Nanobody mutants against a DUF3828 domain-containing protein from Enterobacterales

Target sequence: MRRLFLIAMIFTPLAHAEITAQQQAVKFYNWYIQQAADLKNPLASPNLSRYVESNTYSSLMKAYKADEIDVDYFTKVQNFDDKDWLQHISADKVITDPVCTNVYMTFGQADKKHVSTCFVKEKGEWKIRSVTDIQ

Starting nanobody (numbered sequentially, not by an antibody scheme): QVQLQESGGGLVQPGGSLRLSCAASGSIGRILIMGWYRQAPGKQREQVATIFSGGSTNYADSVKGRFTISRDNAKNTVYLQMNSLKPEDTAVYYCNAFGVIRSGEFENSWGQGTQVTVSS

Predicted structure:
């Protein structure tokens, strides 16, 4: 087991070192929603740029600085139950089209929210290009 | 660090069933995703089934209706019930756990794999 564990870490295909779009989506939303639960503004965090495609990030920061954001860009709601959502983040589908790898996200248990988060590879990492409200 | 221990693989005839188990142990803050991936010789690793911390599941189209993922949170164990097995299900099956460690860092842990062979 120990020798096989080490060999598996060394000899696993490149895909083992790279997280999937689904994993990145859950990672991002867990961090994003946790910021709200901690009474922090994720739009003010330098860590946001690690998750968001550079053109989208620049446009979002411009809108943020101009106080032009009415609905949360990533969740497409004005308010959410952060405790319920943190316990219920899931990805239903991953659908690849010519532009994006789309991860269909669901938040919450009783009152579910759905979005589609478009991921692209930027410098080998999955980054958010856009978010589409589904319901 | 999280350790994953897989069991339940083996040789089975077409149409048969197997149940895989994966027990997670060690130090992990919160497991967000557990699941099963598989890799046949000469092919890329593919997702088979995943279960999220809230209980929602996701399946590859090729196994939907035949495989069921479930979780026992008290034991930190995930199961894959594989029914109506076909020769094309032959692969090494890997357990994966993706979770948050303290301070917002993430750990992506893999088991060593268990062989499933479906052959006459």
């Amino acid at each position: 087991m120990r020798r096989l564990f080490l060999i598996a870490m060394i000899f696993t295909p490149l895909a083992h070192a790279e997280i999937t779009a689904q994993q990145q989506a859950v990672k991002f939303y867990n961090w994003y929603i946790q910021q709200a639960a901690d009474l922090k503004n994720p739009l003010a965090s330098p860590n946001l740029s690690r998750y968001v495609e550079s053109n989208t990030y620049s446009s979002l920061m411009k809108a943020y600085k101009a106080d032009e954001i009415d609905v949360d860009y990533f969740t497409k709601v004005q308010n959410f139950d952060d405790k319920d959502w943190l316990q219920h983040i899931s990805a239903d589908k991953v659908i690849t089209d010519p532009v994006c790898t789309n991860v269909y996200m669901t938040f919450g248990q009783a009152d579910k929210k759905h979005v589609s988060t478009c991921f692209v590879k930027e410098k080998g990492e999955w980054k958010i290009r856009s978010v589409t409200d589904i319901q | 660090q999280v350790q994953l221990q897989e069991s339940g693989g083996g040789l089975v005839q077409p149409g048969g069933s197997l149940r895989l188990s994966c027990a997670a142990s060690g130090s992990i803050g919160r497991i967000l995703i557990m699941g099963w991936y598989r890799q046949a010789p000469g092919k890329q690793r593919e997702q088979v089934a995943t279960i999220f911390s809230g209980g929602s599941t996701n399946y590859a189209d090729s196994v939907k209706g035949r495989f069921t993922i479930s979780r026992d949170n008290a034991k930190n164990t995930v199961y894959l019930q594989m029914n109506s097995l076909k020769p094309e299900d032959t692969a090494v099956y890997y357990c994966n756990a993706f979770g948050v460690i303290r301070s917002g860092e993430f750990e992506n842990s893999w088991g060593q794999g268990t062989q499933v062979t479906v052959s006459s």

All structures and binding effects described here were computed, and none was measured.

1. The nanobody mutations L32I, N96T and F106L together were predicted to destabilize the complex severely. In the starting design, L32 in CDR1 lay against the target's helical residues V26 and N30. In CDR3, N96 hydrogen-bonded to target Q23 and F106 rested on target K27. The mutant could not be placed reliably on the target, so its contacts were unknown and no single mutation could be blamed. The starting design remained the parent sequence, the best design so far and the basis for the next mutant.

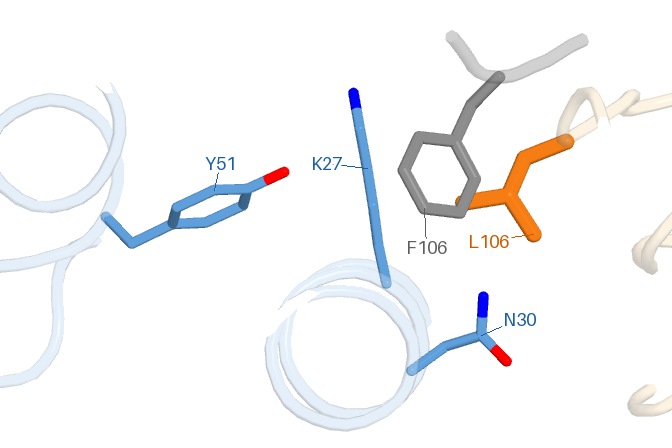
F106L is shown near target K27, N30 and Y51, with the old side chain in gray, the new one in orange and target residues in blue. The close-ups each come from a single predicted structure, whose polar contacts are dashed; only those that persist from model to model count as bonds in the text.

2. G54N, in CDR2, made the modelled interaction weaker. Glycine had only grazed target Q87 and H88, whereas asparagine lay against the target's strand at S90 and hydrogen-bonded to S90 and D92. The nanobody also picked up contacts with target T20, Q22 and N30. However, its N58 lost a hydrogen bond to the backbone of target D92, and its L32 left target N30. The new polar bonds may have cost more than they returned, and the mutation was dropped.

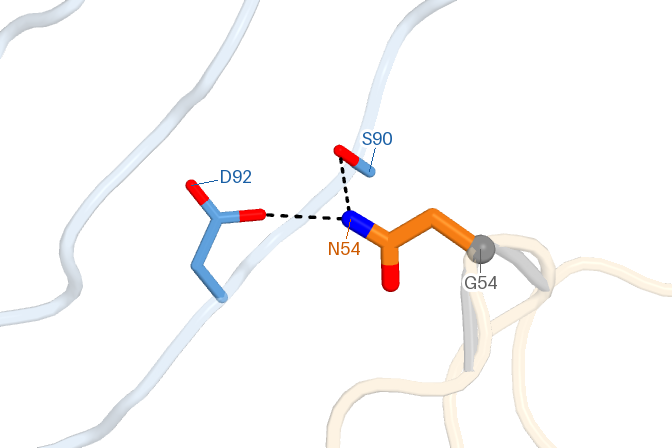
G54N is shown with target S90 and D92, the old nanobody laid onto the new pose.

3. The calculation disfavored G104R, in CDR3. Glycine had made no lasting contact, while the long arginine side chain reached target Q34, lying against it and forming a hydrogen bond. The nanobody shifted and gained contacts with target T20 and Q22, but its R30 lost a hydrogen bond to target N30, and its L32 came away from target V26 and N30. In this setting, the extra reach of CDR3 apparently did not make up for the loosening of CDR1. The parent sequence was kept.

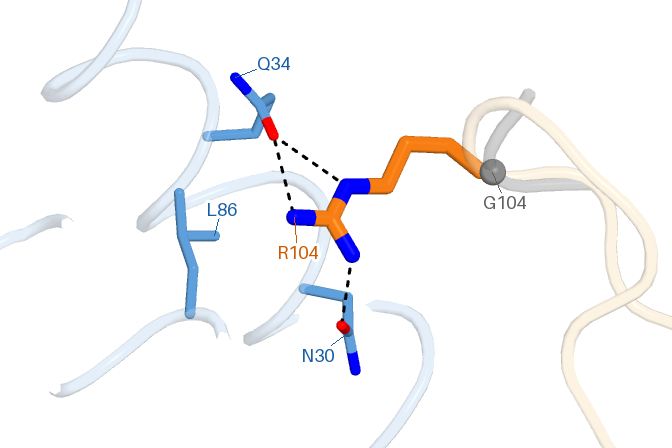
G104R is shown with target N30, Q34 and L86, the old nanobody laid onto the new pose.

4. With I33P in CDR1 and F106L in CDR3, the modelled interaction became much weaker. Nanobody I33 had sat against target Q23 and V26, and F106 against target K27. No dependable binding geometry emerged for the mutant. Proline shortens the hydrophobic side chain and restricts the backbone, which could have disturbed CDR1, but its effect was not separated from that of F106L. Neither mutation was retained.

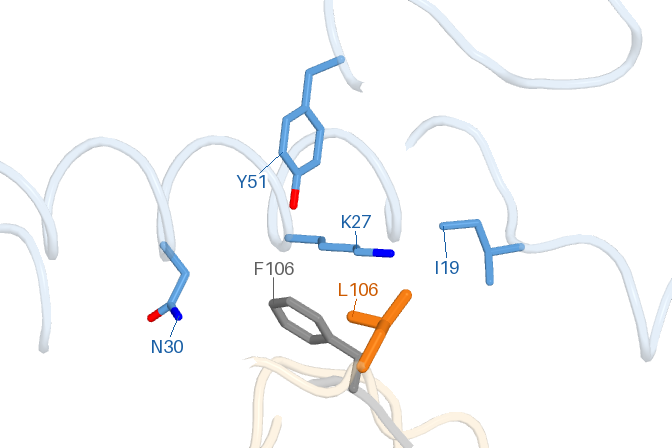
F106L is shown near target I19, K27, N30 and Y51, the mutant laid onto the parent's pose.

5. N58I in CDR2, combined with V100F and N108T in CDR3, was strongly disfavored by the calculation. Nanobody N58 had hydrogen-bonded to the backbone of target D92, which an isoleucine side chain cannot do. The other sites were marginal, with V100 brushing target N30 and N108 brushing target H16, I19 and Q23. Loss of the backbone bond was a plausible cause, but the mutant's position was too uncertain to check this. All three mutations were discarded.

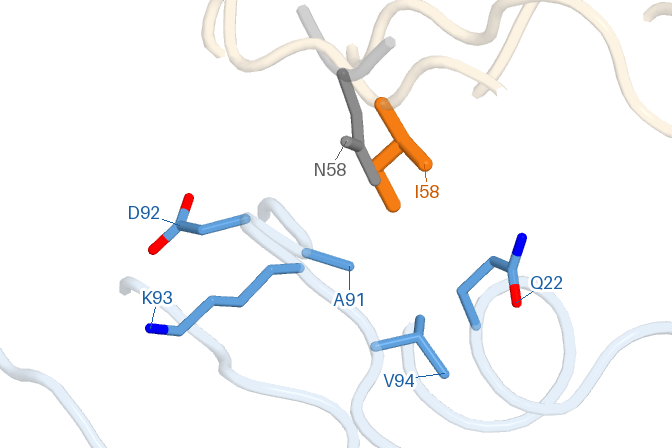
N58I is shown with target Q22, A91, D92, K93 and V94.

6. F52L in CDR2 and N108L in CDR3 were together predicted to destabilize the complex greatly. The nanobody's F52 ring had spanned the target's helix and strand, touching Q22 and V26 on one and S90 and A91 on the other. N108 had been at the fringe of the interface. The calculation did not settle on an arrangement for this mutant, so contacts offered no explanation, and the parent sequence stayed.

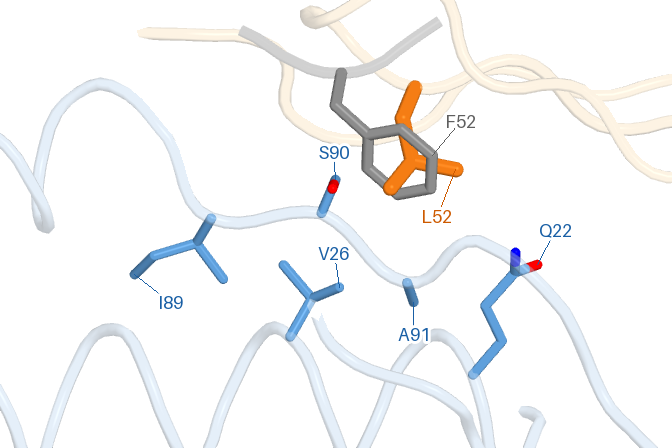
F52L is shown with target Q22, V26, I89, S90 and A91.

7. L32S on its own made the modelled interaction far weaker. Leucine had covered target V26 and N30, but the small, polar serine hardly reached V26. The nanobody moved, and its framework residue Q47 gained a hydrogen bond to target Q22. Meanwhile, N58 lost its bond to the target's D92 backbone and F98 in CDR3 left target K27. This suggested that position 32 needed enough length to sit against V26 and help hold the pose. Serine was not kept.

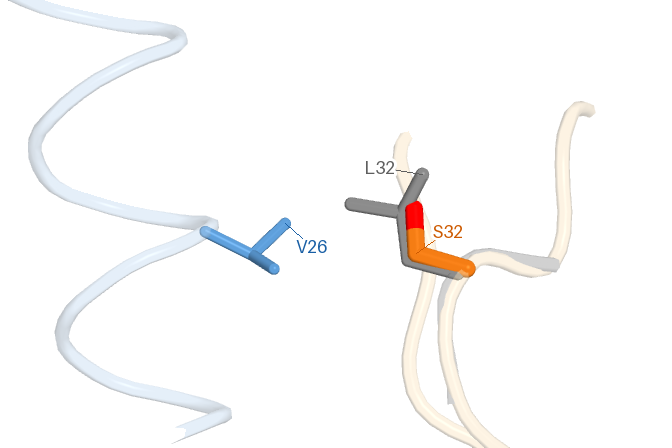
L32S is shown with target V26, the old nanobody laid onto the new pose.

8. L32H, at the same CDR1 site, was heavily disfavored by the calculation. Histidine kept the contact with target V26, gave up N30 and hydrogen-bonded to the backbone of target I89. In the shifted pose, nanobody F52 and S56 met target D92, and I33 met target Q22. However, both I33 and F52 lost target V26, and F52 also lost target S90. The rigid ring may have reached the strand only by displacing its hydrophobic neighbors. The parent sequence was unchanged.

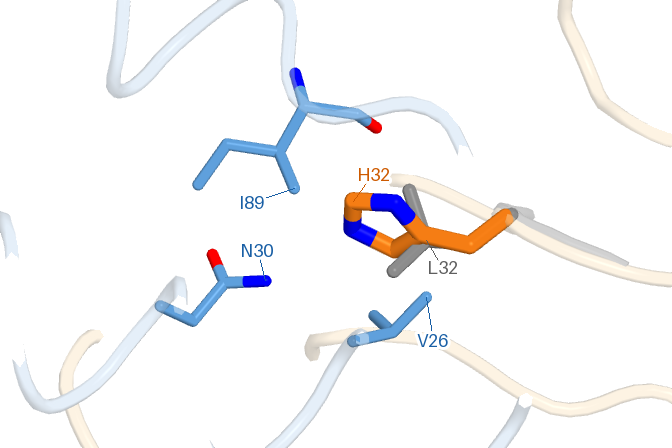
L32H is shown with target V26, N30 and I89, the old nanobody laid onto the new pose.

9. F52H was predicted to destabilize the complex. The more polar ring stayed against target S90 and hydrogen-bonded to the target's I89 backbone, but gave up phenylalanine's contacts with Q22, V26 and A91. As the nanobody shifted, its I33 met target Q22, its T50 hydrogen-bonded to that residue, and its framework Y37 met target T20. Both R30 and L32 in CDR1 lost their hold on target N30. These losses probably outweighed the gains, and histidine was dropped.

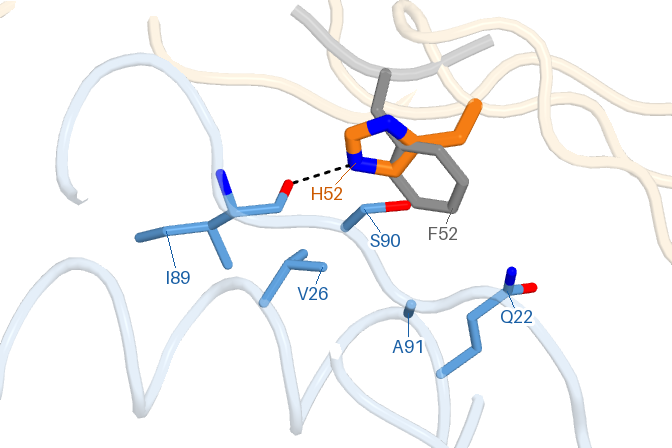
F52H is shown with target Q22, V26, I89, S90 and A91.

10. F52P made the modelled interaction stronger. Of the target residues that phenylalanine had touched, proline retained only A91. The pose shifted with the same gains as for F52H: nanobody I33 and T50 engaged target Q22, and Y37 reached target T20. L32 again left target N30, but this time R30 kept its hydrogen bond there. A compact, nonpolar ring may have suited the small A91 side chain and let neighboring residues approach Q22 without detaching CDR1. This mutant became the parent sequence.

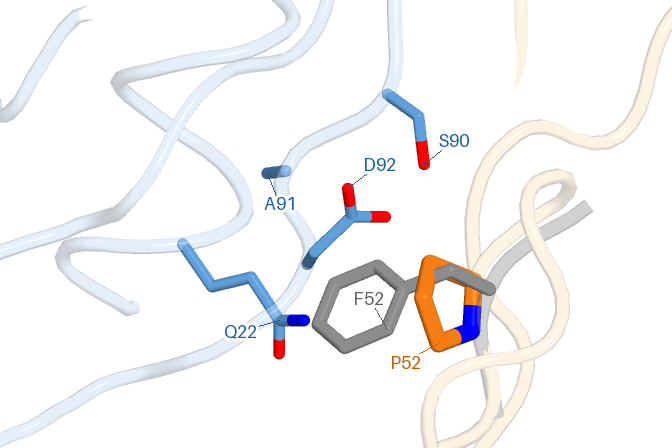
F52P is shown with target Q22, S90, A91 and D92, the old nanobody laid onto the new pose.

11. L32N and S53I, added to the P52 parent, were favored by the calculation. Asparagine kept leucine's contact with target V26 and added a hydrogen bond to the target's I89 backbone. In CDR2, serine had only skimmed target I89 and S90, while isoleucine settled against S90. Nanobody R30 gained target Q87 and F106 gained target V26, although Y37 left target T20. Histidine at position 32 had made the same backbone bond in a disfavored mutant, so the smaller amide or the changed neighbors may have mattered. The credit could not be divided, and both mutations were carried forward.

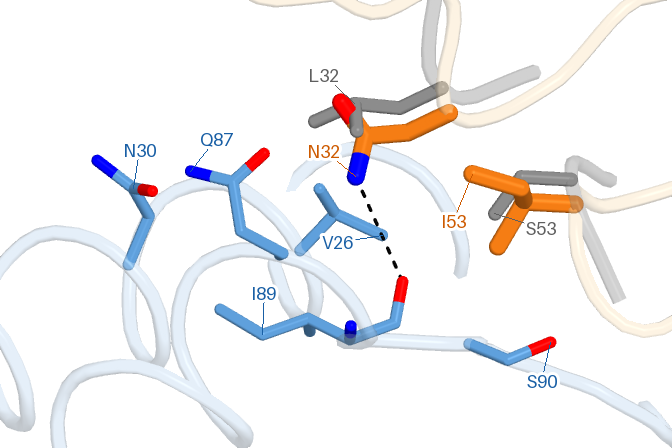
L32N and S53I are shown with target V26, N30, Q87, I89 and S90.

12. F106L with N108S left the modelled interaction essentially unchanged. Nanobody L106 covered target V26, K27 and N30 just as phenylalanine had, and S108, like asparagine, made only glancing contact with target Q23. An aromatic ring therefore seemed unnecessary at position 106 in this parent. That cast suspicion on the other mutations in mutants 1 and 4, although those had a different parent. The pair was not adopted.

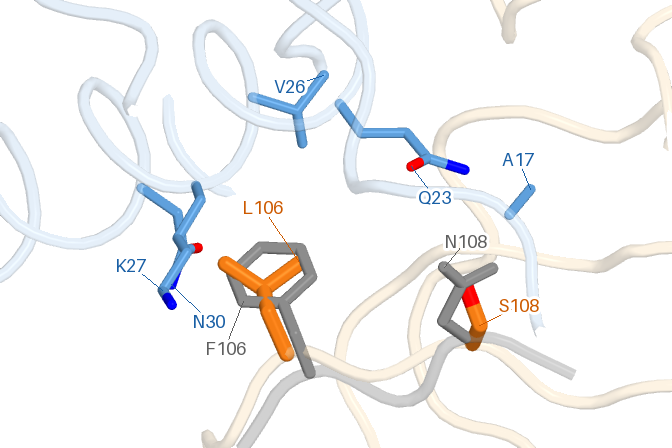
F106L and N108S are shown with target A17, Q23, V26, K27 and N30.

13. For N32I combined with N58W, the prediction was a large destabilization of the complex. Nanobody N32 had touched target V26 and bonded to the I89 backbone. N58 had by now been hydrogen-bonding to the backbone of target D92 and V94 while lying against K93 and V94. Isoleucine has no polar side-chain group, and bulky tryptophan cannot reproduce an amide's bonding pattern, so both attachments to the strand were probably compromised. No trustworthy pose was available to confirm this, and both asparagines stayed.

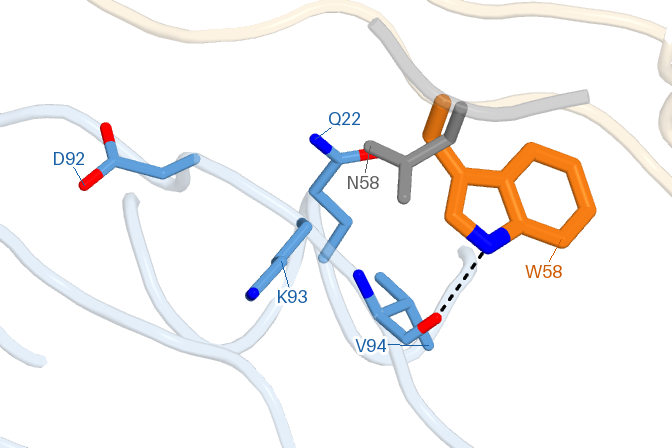
N58W is shown with target Q22, D92, K93 and V94.

14. F106M and N108D, both in CDR3, weakened the modelled interaction sharply. The nanobody adopted a different pose, with M106 against target W31 and Q34 instead of V26, K27 and N30. Position 108, previously just grazing target Q23, now formed a salt bridge with target K27. The charge pairing looked attractive locally but came with the loss of the parent's binding arrangement. Either mutation could have driven the move, and neither was kept.

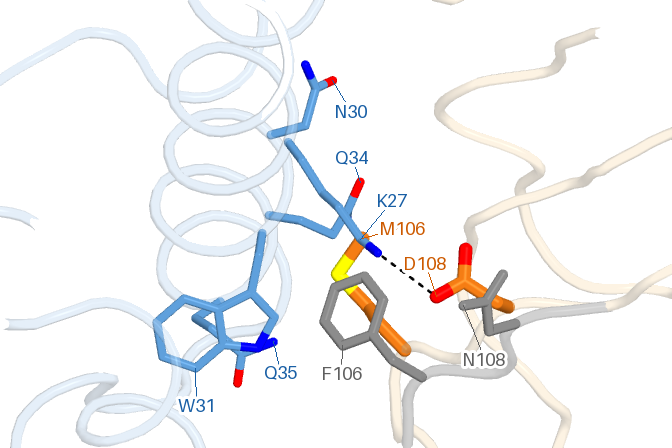
F106M and N108D are shown with target K27, N30, W31, Q34 and Q35, the old nanobody laid onto the new pose.

15. N58E in CDR2 with F98W in CDR3 was strongly disfavored by the calculation, and the mutant's placement was unresolved. Glutamate lacks the hydrogen-bond donor that nanobody N58 offered the target backbone at D92 and V94, and it would bring a negative charge near D92. Tryptophan might have crowded the spot where F98 lay against target Q23 and V26. Both explanations remained conjectures, and the parent sequence stood.

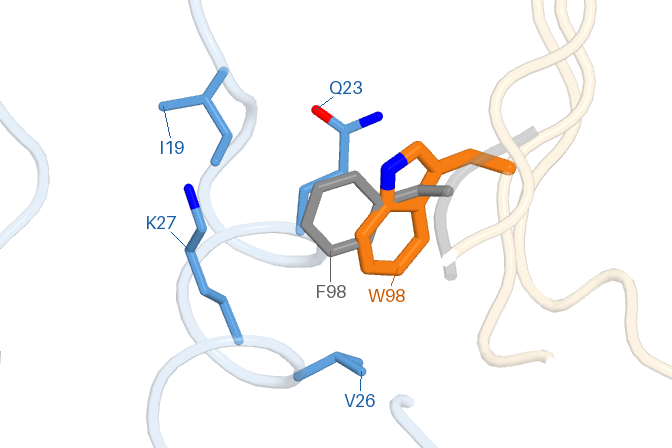
F98W is shown with target I19, Q23, V26 and K27.

16. The CDR3 mutations I101L, R102P and G104R were together predicted to stabilize the complex. Nanobody positions 101 and 102 had no persistent target contact before or after. Glycine 104 had only brushed target N30, whereas arginine lay along target Q34 and formed a salt bridge with D38. Unlike in mutant 3, it found an acidic partner and CDR1 stayed attached. Proline may have shaped the loop, or the earlier mutations may have improved the approach, but arginine was not tested alone in this parent. All three were kept.

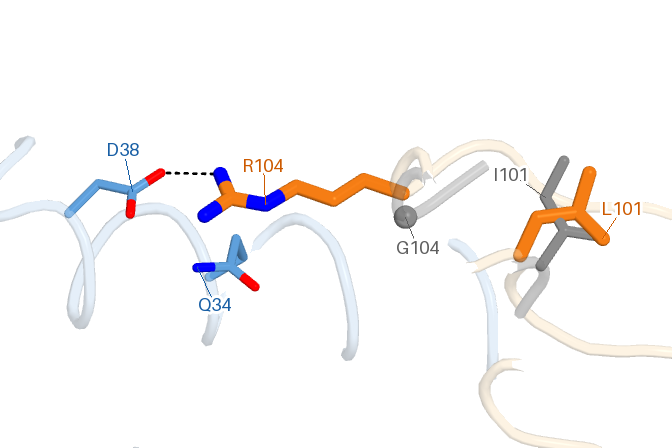
G104R and I101L are shown with target Q34 and D38.

Mutant 16 was the best design overall, carrying L32N, F52P, S53I, I101L, R102P and G104R. Its interface was modelled with confidence, and its predicted interaction was much stronger than that of the starting design.

Final sequence: QVQLQESGGGLVQPGGSLRLSCAASGSIGRINIMGWYRQAPGKQREQVATIPIGGSTNYADSVKGRFTISRDNAKNTVYLQMNSLKPEDTAVYYCNAFGVLPSREFENSWGQGTQVTVSS

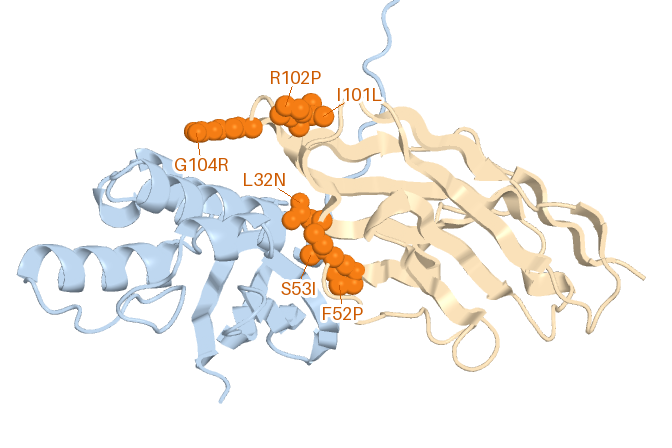
The whole final complex is shown with the target in pale blue, the nanobody in pale orange and side chains that differ from the start as orange spheres.

The predictions favored a binder that held the target's helical face and neighboring strand together. On the helical face, hydrophobic side chains at nanobody positions 33, 98 and 106 covered the stretch from target Q22 to N30, centered on V26, with leucine apparently tolerated at 106. Polar partners surrounded them: nanobody T50 for target Q22, N96 for Q23, and R30 for N30 and the L86 backbone. Arginine at 104 reached target D38, but was favored only alongside the other mutations.

Along the strand, the predictions favored small amides at nanobody positions 32 and 58, bonding to the backbone of target I89 and of D92 and V94, respectively. Between them, a compact proline at 52 met target A91, isoleucine at 53 met S90, and glycine at 54 bonded to S90 through its backbone. The single mutations to avoid were serine or histidine at 32, histidine at 52 and asparagine at 54. Every mutant that replaced N58 was also disfavored, though always with other mutations present. A new hydrogen bond or salt bridge generally did not improve the prediction when it came at the expense of the established contacts around target V26, N30 and D92.